Mutating a nanobody against a putative quinol monooxygenase

The surface covered by the binder was a largely helical face of a putative quinol monooxygenase from Vibrio, together with a neighboring stretch of strand. The binder was a nanobody (VHH) of 117 residues. All structures and binding effects described here were predicted by computation, and none was measured.

Target sequence: MYAVIVNFDIVPDEFDAFLPQMKANANASLQEPQCEQFDVCWNEGENTVFLYELYHSEEAFQFHLETAHFKHFNETTHHMISGKRITCFSQVHQNTRSDNS

Starting nanobody: DVQLVESGGGVVQPGGSLRLSCVASGYPVSSFSMGWYRQAPGKEREKVAHILFSGKTNYADSAKGRFTISRDESKNTVYLQMNSLRPEDTAAYYCRAILLSTLNPYWGQGTLVTVSS

Predicted starting complex, target first:
């Protein structure tokens, strides 16, 4: 597993336009065969967005970067973002509920 | 600013070898995911070899066993060693990089490889 953490600071006037585009990219990304999880998190009124992305491998993350939906998202949202921080993890202890308990 | 400068192309006979270089500027070469692409006349651009952020390597089937991608951090350069060259390897070869901190892609201007007798 390969985890990618992204923090966005969004230009305040652009937040309402940014969020739908981020959700669309997240939905399309989850259709990638080796994208395991793609969560979009925010708090109202804070103009920040947090992503948790989980891929099967670093190669799967590289595949994501080459997709049309990622390229489109990146091109259309570049001007909306005032800050971006990315951290990657090559080691993941993945904990999920295994059953309906 | 990020720039990629390719070199090492030329004319070679079948069975020969060439070493392509891609010098990166602006950031350490380890800050990129970098690859070599090629485009033959009248064909679409195709990936040949790739070196990931971690240094892991991947190859197209057409390149496996003949080409080797490597990274030299001291020279801020990615290399493509091409051995056992064939006429069908004739193409313009392009370096492509993705910068980890922005996820922005960059392309070099290309270097021409001609394999003919």
């Amino acid at each position: 597993m390969y985890a990618v953490i992204v923090n966005f600071d969004i230009v305040p006037d652009e937040f309402d336009a940014f969020l739908p585009q981020m959700k669309a990219n997240a939905n399309a990304s989850l259709q990638e065969p080796q994208c395991e999880q793609f969560d979009v998190c925010w708090n109202e009124g804070e103009n920040t967005v947090f992503l948790y992305e989980l891929y099967h491998s670093e190669e799967a993350f590289q595949f994501h970067l080459e997709t049309a939906h990622f390229k489109h998202f990146n091109e259309t949202t570049h001007h909306m973002i005032s800050g971006k921080r990315i951290t990657c993890f090559s080691q993941v202890h993945q904990n999920t509920r295994s059953d309906n308990s | 600013d990020v720039q990629l400068v390719e070199s090492g192309g030329g004319v070679v006979q079948p069975g020969g070898s060439l070493r392509l270089s891609c010098v990166a500027s602006g950031y350490p070469v380890s800050s990129f995911s970098m690859g070599w692409y090629r485009q033959a006349p009248g064909k679409e651009r195709e990936k040949v070899a790739h070196i990931l952020f971690s240094g892991k390597t991947n190859y197209a089937d057409s390149a496996k066993g003949r080409f080797t991608i490597s990274r030299d951090e001291s020279k801020n350069t990615v290399y493509l060693q091409m051995n056992s060259l064939r006429p069908e390897d004739t193409a313009a070869y392009y370096c492509r990089a993705i910068l980890l901190s922005t996820l922005n892609p960059y392309w070099g201007q290309g270097t021409l490889v001609t394999v003919s007798s």

Residues are numbered sequentially along each chain, without an antibody numbering scheme. Mutations were always in the binder, and each variant was made from and compared with the working design, the best one up to that point.

The first variant combined S to L at position 33 in CDR1 with N to Y at position 58 in CDR2. S33 had hydrogen-bonded to target Q62, while N58 only grazed target E59. The predicted effect was strongly negative. No reliable binding pose emerged, and the starting design stayed. Leucine cannot make the serine's side-chain hydrogen bond, although either mutation could have been responsible.

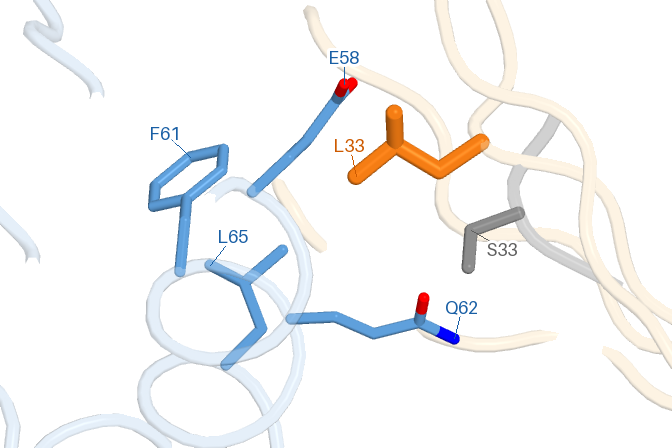
S to L at position 33 near target E58, F61, Q62 and L65, with the old side chain gray, the new one orange and target residues blue. In every panel, a dashed line is a polar contact in that particular model; the discussion ignores those that don't recur across predictions.

Next came S to W at position 54 in CDR2 and R to Q at position 96 in CDR3. S54 had bonded to target E58 through both backbone and side chain, and R96 formed a salt bridge with target E66 while lying near the like-charged target K71. Predicted affinity decreased sharply, and the pair was dropped. The binder could not be placed with confidence, perhaps because tryptophan did not fit the serine's tight polar site.

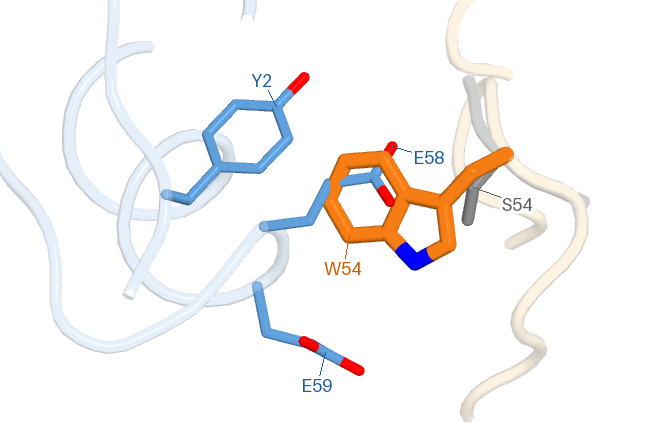
S to W at position 54, laid onto the earlier design's pose, with target Y2, E58 and E59.

N to H at position 58 was paired with S to E at position 101 in CDR3. The old residues had only brushed target E59 and I86, respectively. This pair was computed to be favorable and became the working design. H58 hydrogen-bonded to E59 and lay against it, and binder K56 gained contact with target E58 and a salt bridge to E59. E101 remained marginal, near target K84 and I86. Better pairing with the glutamates was the likelier explanation, though neither mutation was tested alone.

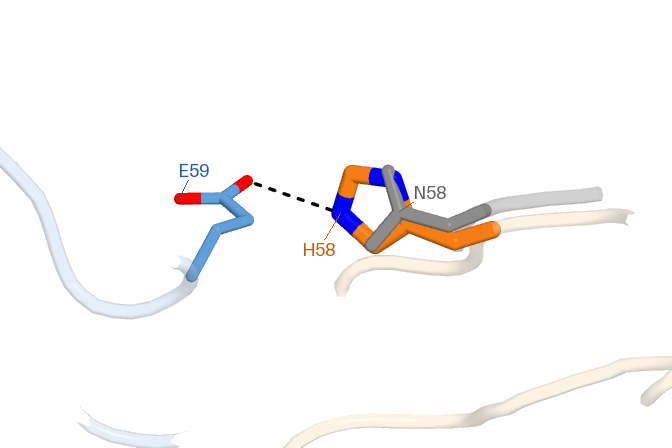
N to H at position 58, with target E59.

H to Y at position 58 and I to T at position 98 in CDR3 altered the histidine bonded to target E59 and an isoleucine resting on target L65. The variant was predicted to impair binding and was set aside. Y58 kept contact without the hydrogen bond, T98 scarcely reached target Q62 and L65, and binder K56 left target E58. Both polar and nonpolar losses probably mattered.

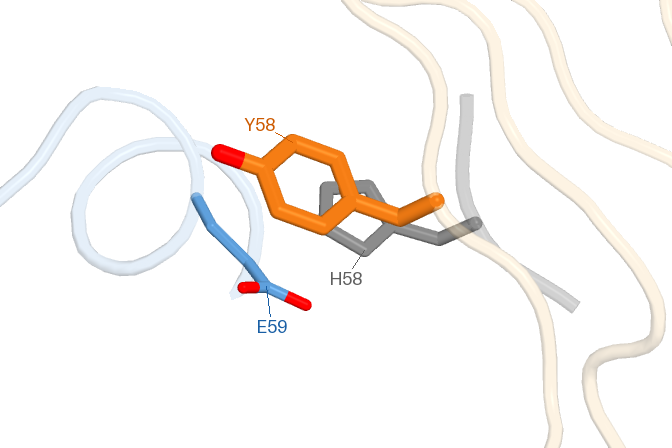
H to Y at position 58, with target E59.

A single mutation, L to Y at position 52 in CDR2, replaced a side chain nestled against target E58, E59 and Q62. The predicted effect was large and negative, so leucine stayed. No dependable pose was found, suggesting that the space among these residues could not accommodate the long phenolic side chain.

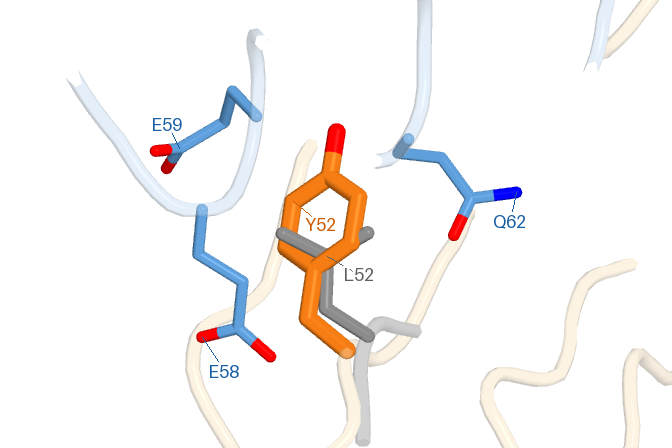
L to Y at position 52, with target E58, E59 and Q62.

In CDR3, T to Y at position 102 accompanied L to T at position 103. The backbone of T102 had bonded to target K84, and L103 sat among target F61, L65, F70 and I86. Predicted affinity decreased greatly, and neither was kept. Y102 made no lasting contact and T103 reached only F70. Binder L100 picked up F61, but binder K47 lost its salt bridge to target E66 and K56 its contact with target E58. Underfilling the hydrophobic pocket and losing the backbone bond were plausible causes.

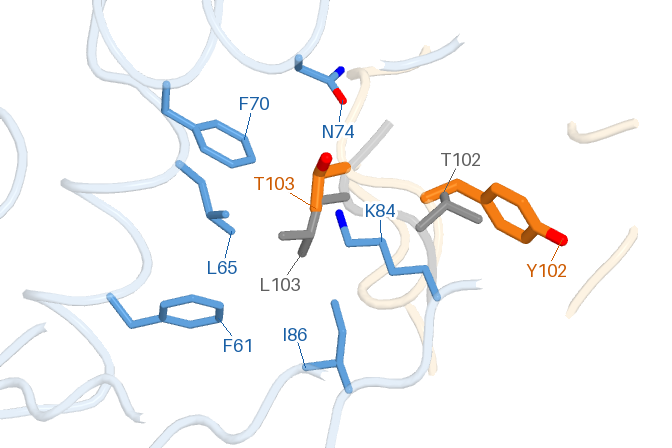
L to T at position 103 and T to Y at position 102, with target F61, L65, F70, N74, K84 and I86.

Another variant carried F to L at position 53 and H to I at position 58, both in CDR2. F53 had bonded through its backbone to target E58, and H58 through its side chain to target E59. The combination was computed to be highly unfavorable and was discarded. L53 kept the backbone bond, but I58 offered only nonpolar contact. Binder H50 gained a bond to target Q62 and K56 shifted its packing from E58 to E59, while R96 and N104 lost their links to target E66 and N74. These scattered changes suggested that the binder sat differently.

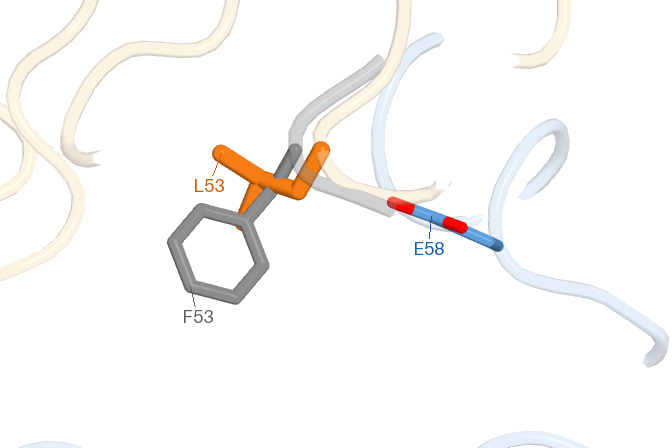
F to L at position 53, with target E58.

H to I at position 58 was also tried with K to G at position 56. Both old residues had made polar contacts with target E59, and K56 also lay against target E58. The predicted effect was negative, leaving the working design unchanged. G56 had no stable contact and I58 merely touched E59. Binder H50 again bonded to target Q62, but this apparently did not compensate for stripping the glutamate of two partners.

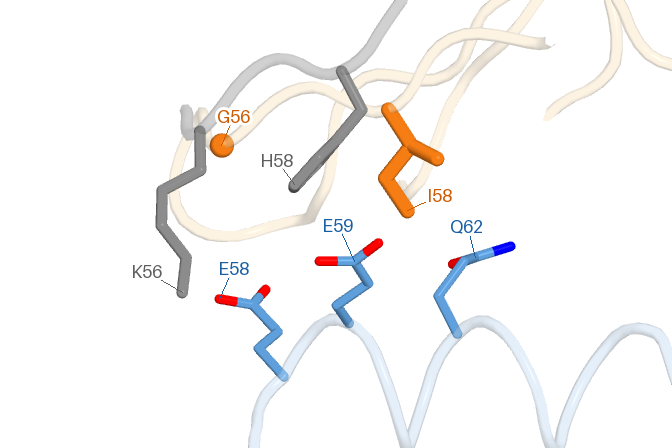
H to I at position 58 and K to G at position 56, with target E58, E59 and Q62.

R to Q at position 96 was then made alone, replacing the arginine that bridged to target E66 near target K71. Predicted affinity increased, and the mutation was carried forward. Q96 made no persistent contact with the target. Relief of repulsion from K71 may have outweighed the lost salt bridge, especially as framework residue K47 still paired with E66. In hindsight, tryptophan at position 54 was the likelier source of the second variant's decline.

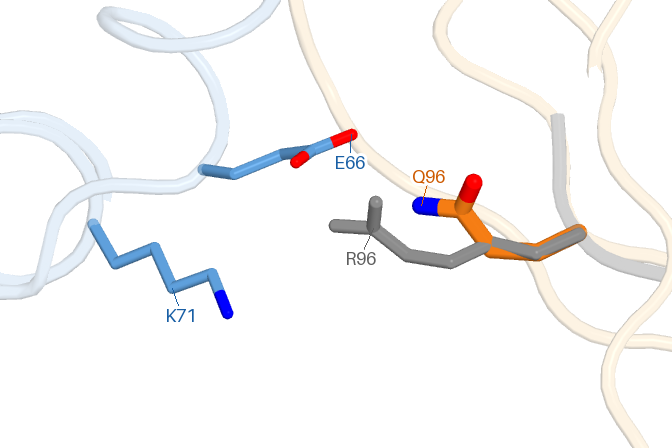
R to Q at position 96, with target E66 and K71.

L to K at position 52 and I to V at position 98 changed the leucine among target E58, E59 and Q62 and the isoleucine on target L65. The pair was predicted to impair binding severely and was not retained. No pose was convincing. Despite the nearby acids, lysine may have fitted this site poorly, though the shorter valine could also have contributed.

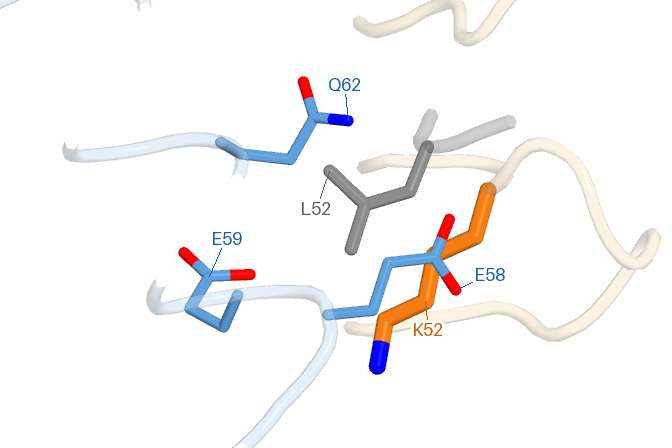
L to K at position 52, with target E58, E59 and Q62.

I to F at position 98 was combined with N to M at position 104 in CDR3. I98 had touched target L65, and N104 had hydrogen-bonded to target N74. The predicted effect was positive, and this became the working design. F98 covered both L65 and target E66, and M104 lay against N74. Binder H50 gained a bond to target Q62, while F53 lost a contact with target F61. Broader nonpolar coverage was a likely reason, but the credit could not be divided.

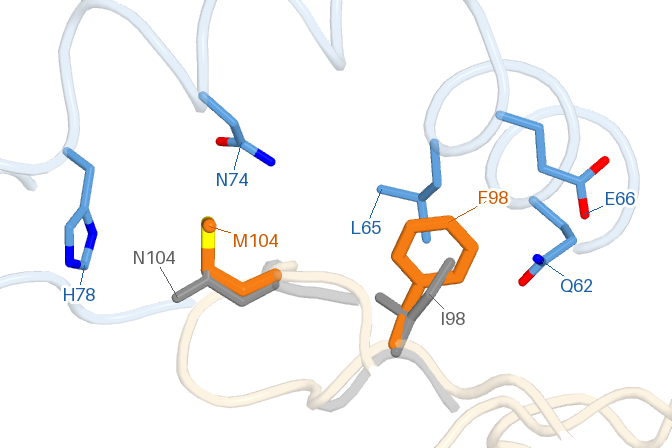
I to F at position 98 and N to M at position 104, with target Q62, L65, E66, N74 and H78.

S to R at position 54 and T to F at position 102 replaced small residues hydrogen-bonded to target E58 and K84, respectively. Predicted affinity decreased steeply, and both were rejected. The model gave no trustworthy pose. Bulky side chains may have kept the backbone from approaching closely, consistent with the earlier variants at each position.

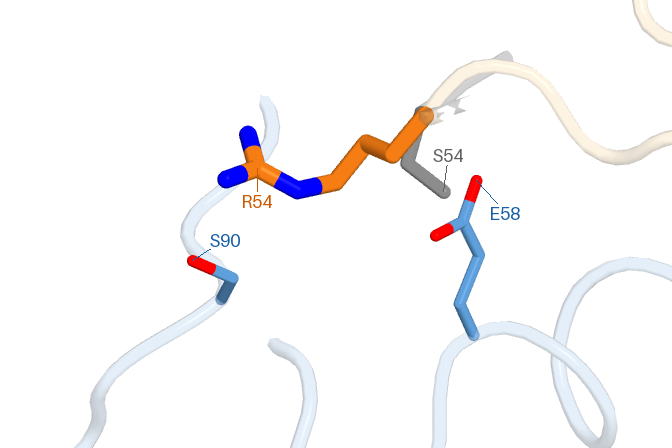
S to R at position 54, with target E58 and S90.

S to T at position 33 and L to V at position 52 involved two residues that met target Q62, with L52 also touching target E58 and E59. The result was computed to be unfavorable, and the working design stood. T33 kept the hydrogen bond and added packing, but V52 no longer reached E59. Binder H50 lost its bond to Q62, F53 its contact with target L65, and K56 its salt bridge. Valine may have been too short to support the surrounding contacts.

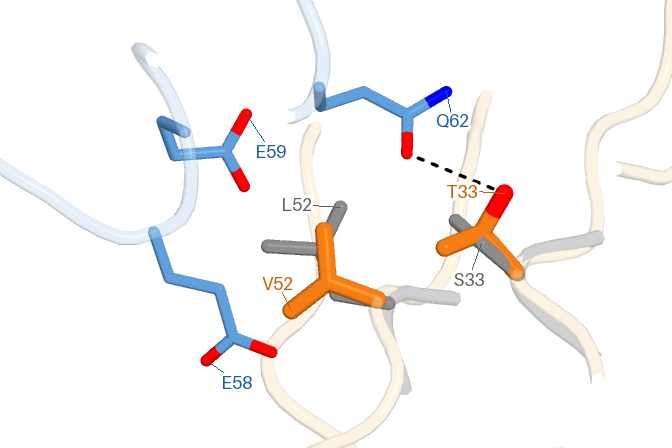
L to V at position 52 and S to T at position 33, with target E58, E59 and Q62.

Within CDR2, H to T at position 50 was joined by K to H at position 56. H50 had bonded to and rested on target Q62, while K56 touched target E58 and bridged to E59. The predicted effect was strongly negative, so neither was adopted. T50 kept only the packing, and H56 hardly reached E59. The shorter side chains probably could not span the distance to their polar partners.

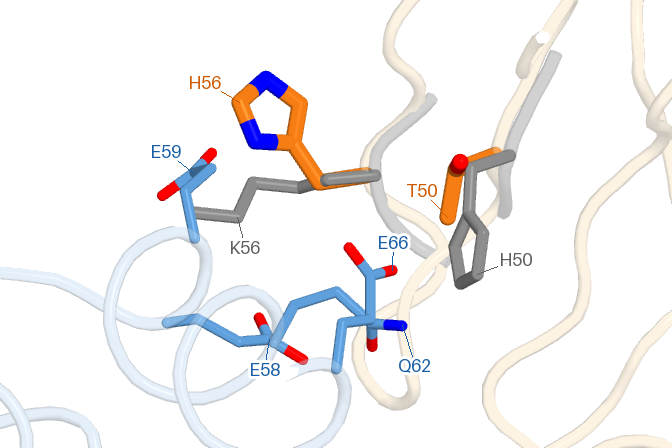
H to T at position 50 and K to H at position 56, with target E58, E59, Q62 and E66.

L to M at position 103 changed only the residue that filled the pocket of target F61, L65, F70 and I86 and bonded through its backbone to target N74. Predicted affinity decreased, and leucine was retained. Methionine preserved all these contacts, so they did not explain the result. Its flexible, unbranched chain may have fitted less snugly.

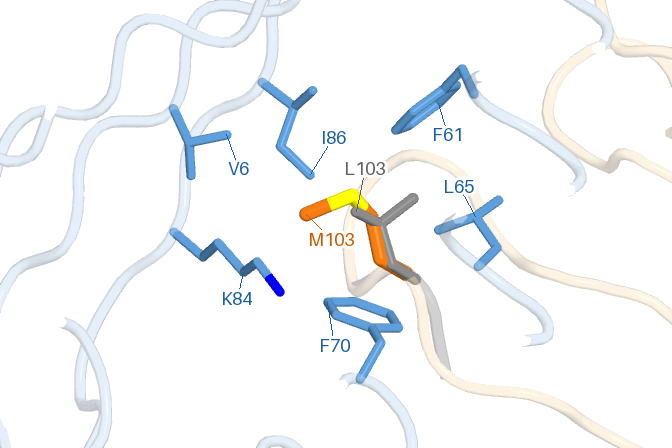
L to M at position 103, with target V6, F61, L65, F70, K84 and I86.

H to Y at position 50 and L to S at position 103 altered the histidine bonded to target Q62 and the leucine in the hydrophobic pocket. This variant was predicted to impair binding and was left behind. Y50 reproduced the histidine's contacts, whereas S103 kept only target F70 and the backbone bond to N74. Binder F53 and L100 gained contacts with target F61 and I86, respectively, but probably could not replace the leucine.

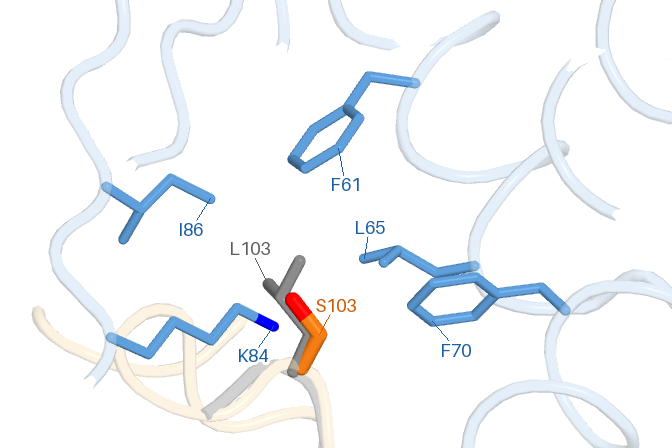
L to S at position 103, with target F61, L65, F70, K84 and I86.

The best design overall carried N to H at position 58, R to Q at position 96, I to F at position 98, S to E at position 101 and N to M at position 104. Its interface was modelled with confidence, and its predicted binding was far better than that of the start.

Final nanobody: DVQLVESGGGVVQPGGSLRLSCVASGYPVSSFSMGWYRQAPGKEREKVAHILFSGKTHYADSAKGRFTISRDESKNTVYLQMNSLRPEDTAAYYCQAFLLETLMPYWGQGTLVTVSS

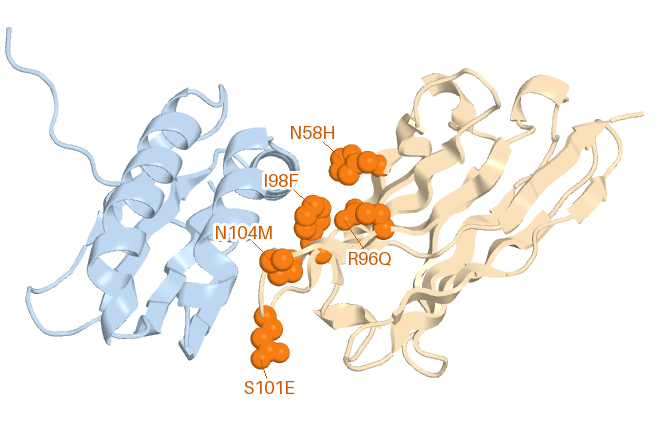
The final complex, with the target pale blue, the binder pale orange and side chains that differ from the start as orange spheres.

Taken together, the predictions favored a binder that served both a polar ridge and a hydrophobic pocket. At the ridge of target E58, E59 and Q62, they favored small hydrogen-bonding serines at binder positions 33 and 54, leucine at 52, lysine at 56, and histidines at 50 and 58, with F53 supplying a backbone bond. For the pocket of target F61, L65, F70 and I86, they favored leucine at 103, flanked by T102 bonding to target K84. Phenylalanine at 98 and methionine at 104 were favored as a pair, and binder K47 remained the charged partner of target E66. The predictions argued against arginine at 96 near target K71, tyrosine at 52 and methionine at 103. With less certainty, because the mutations came in pairs, they also argued against bulk at 54 or 102, small polar residues at 103, and removing the polar partners of target E59.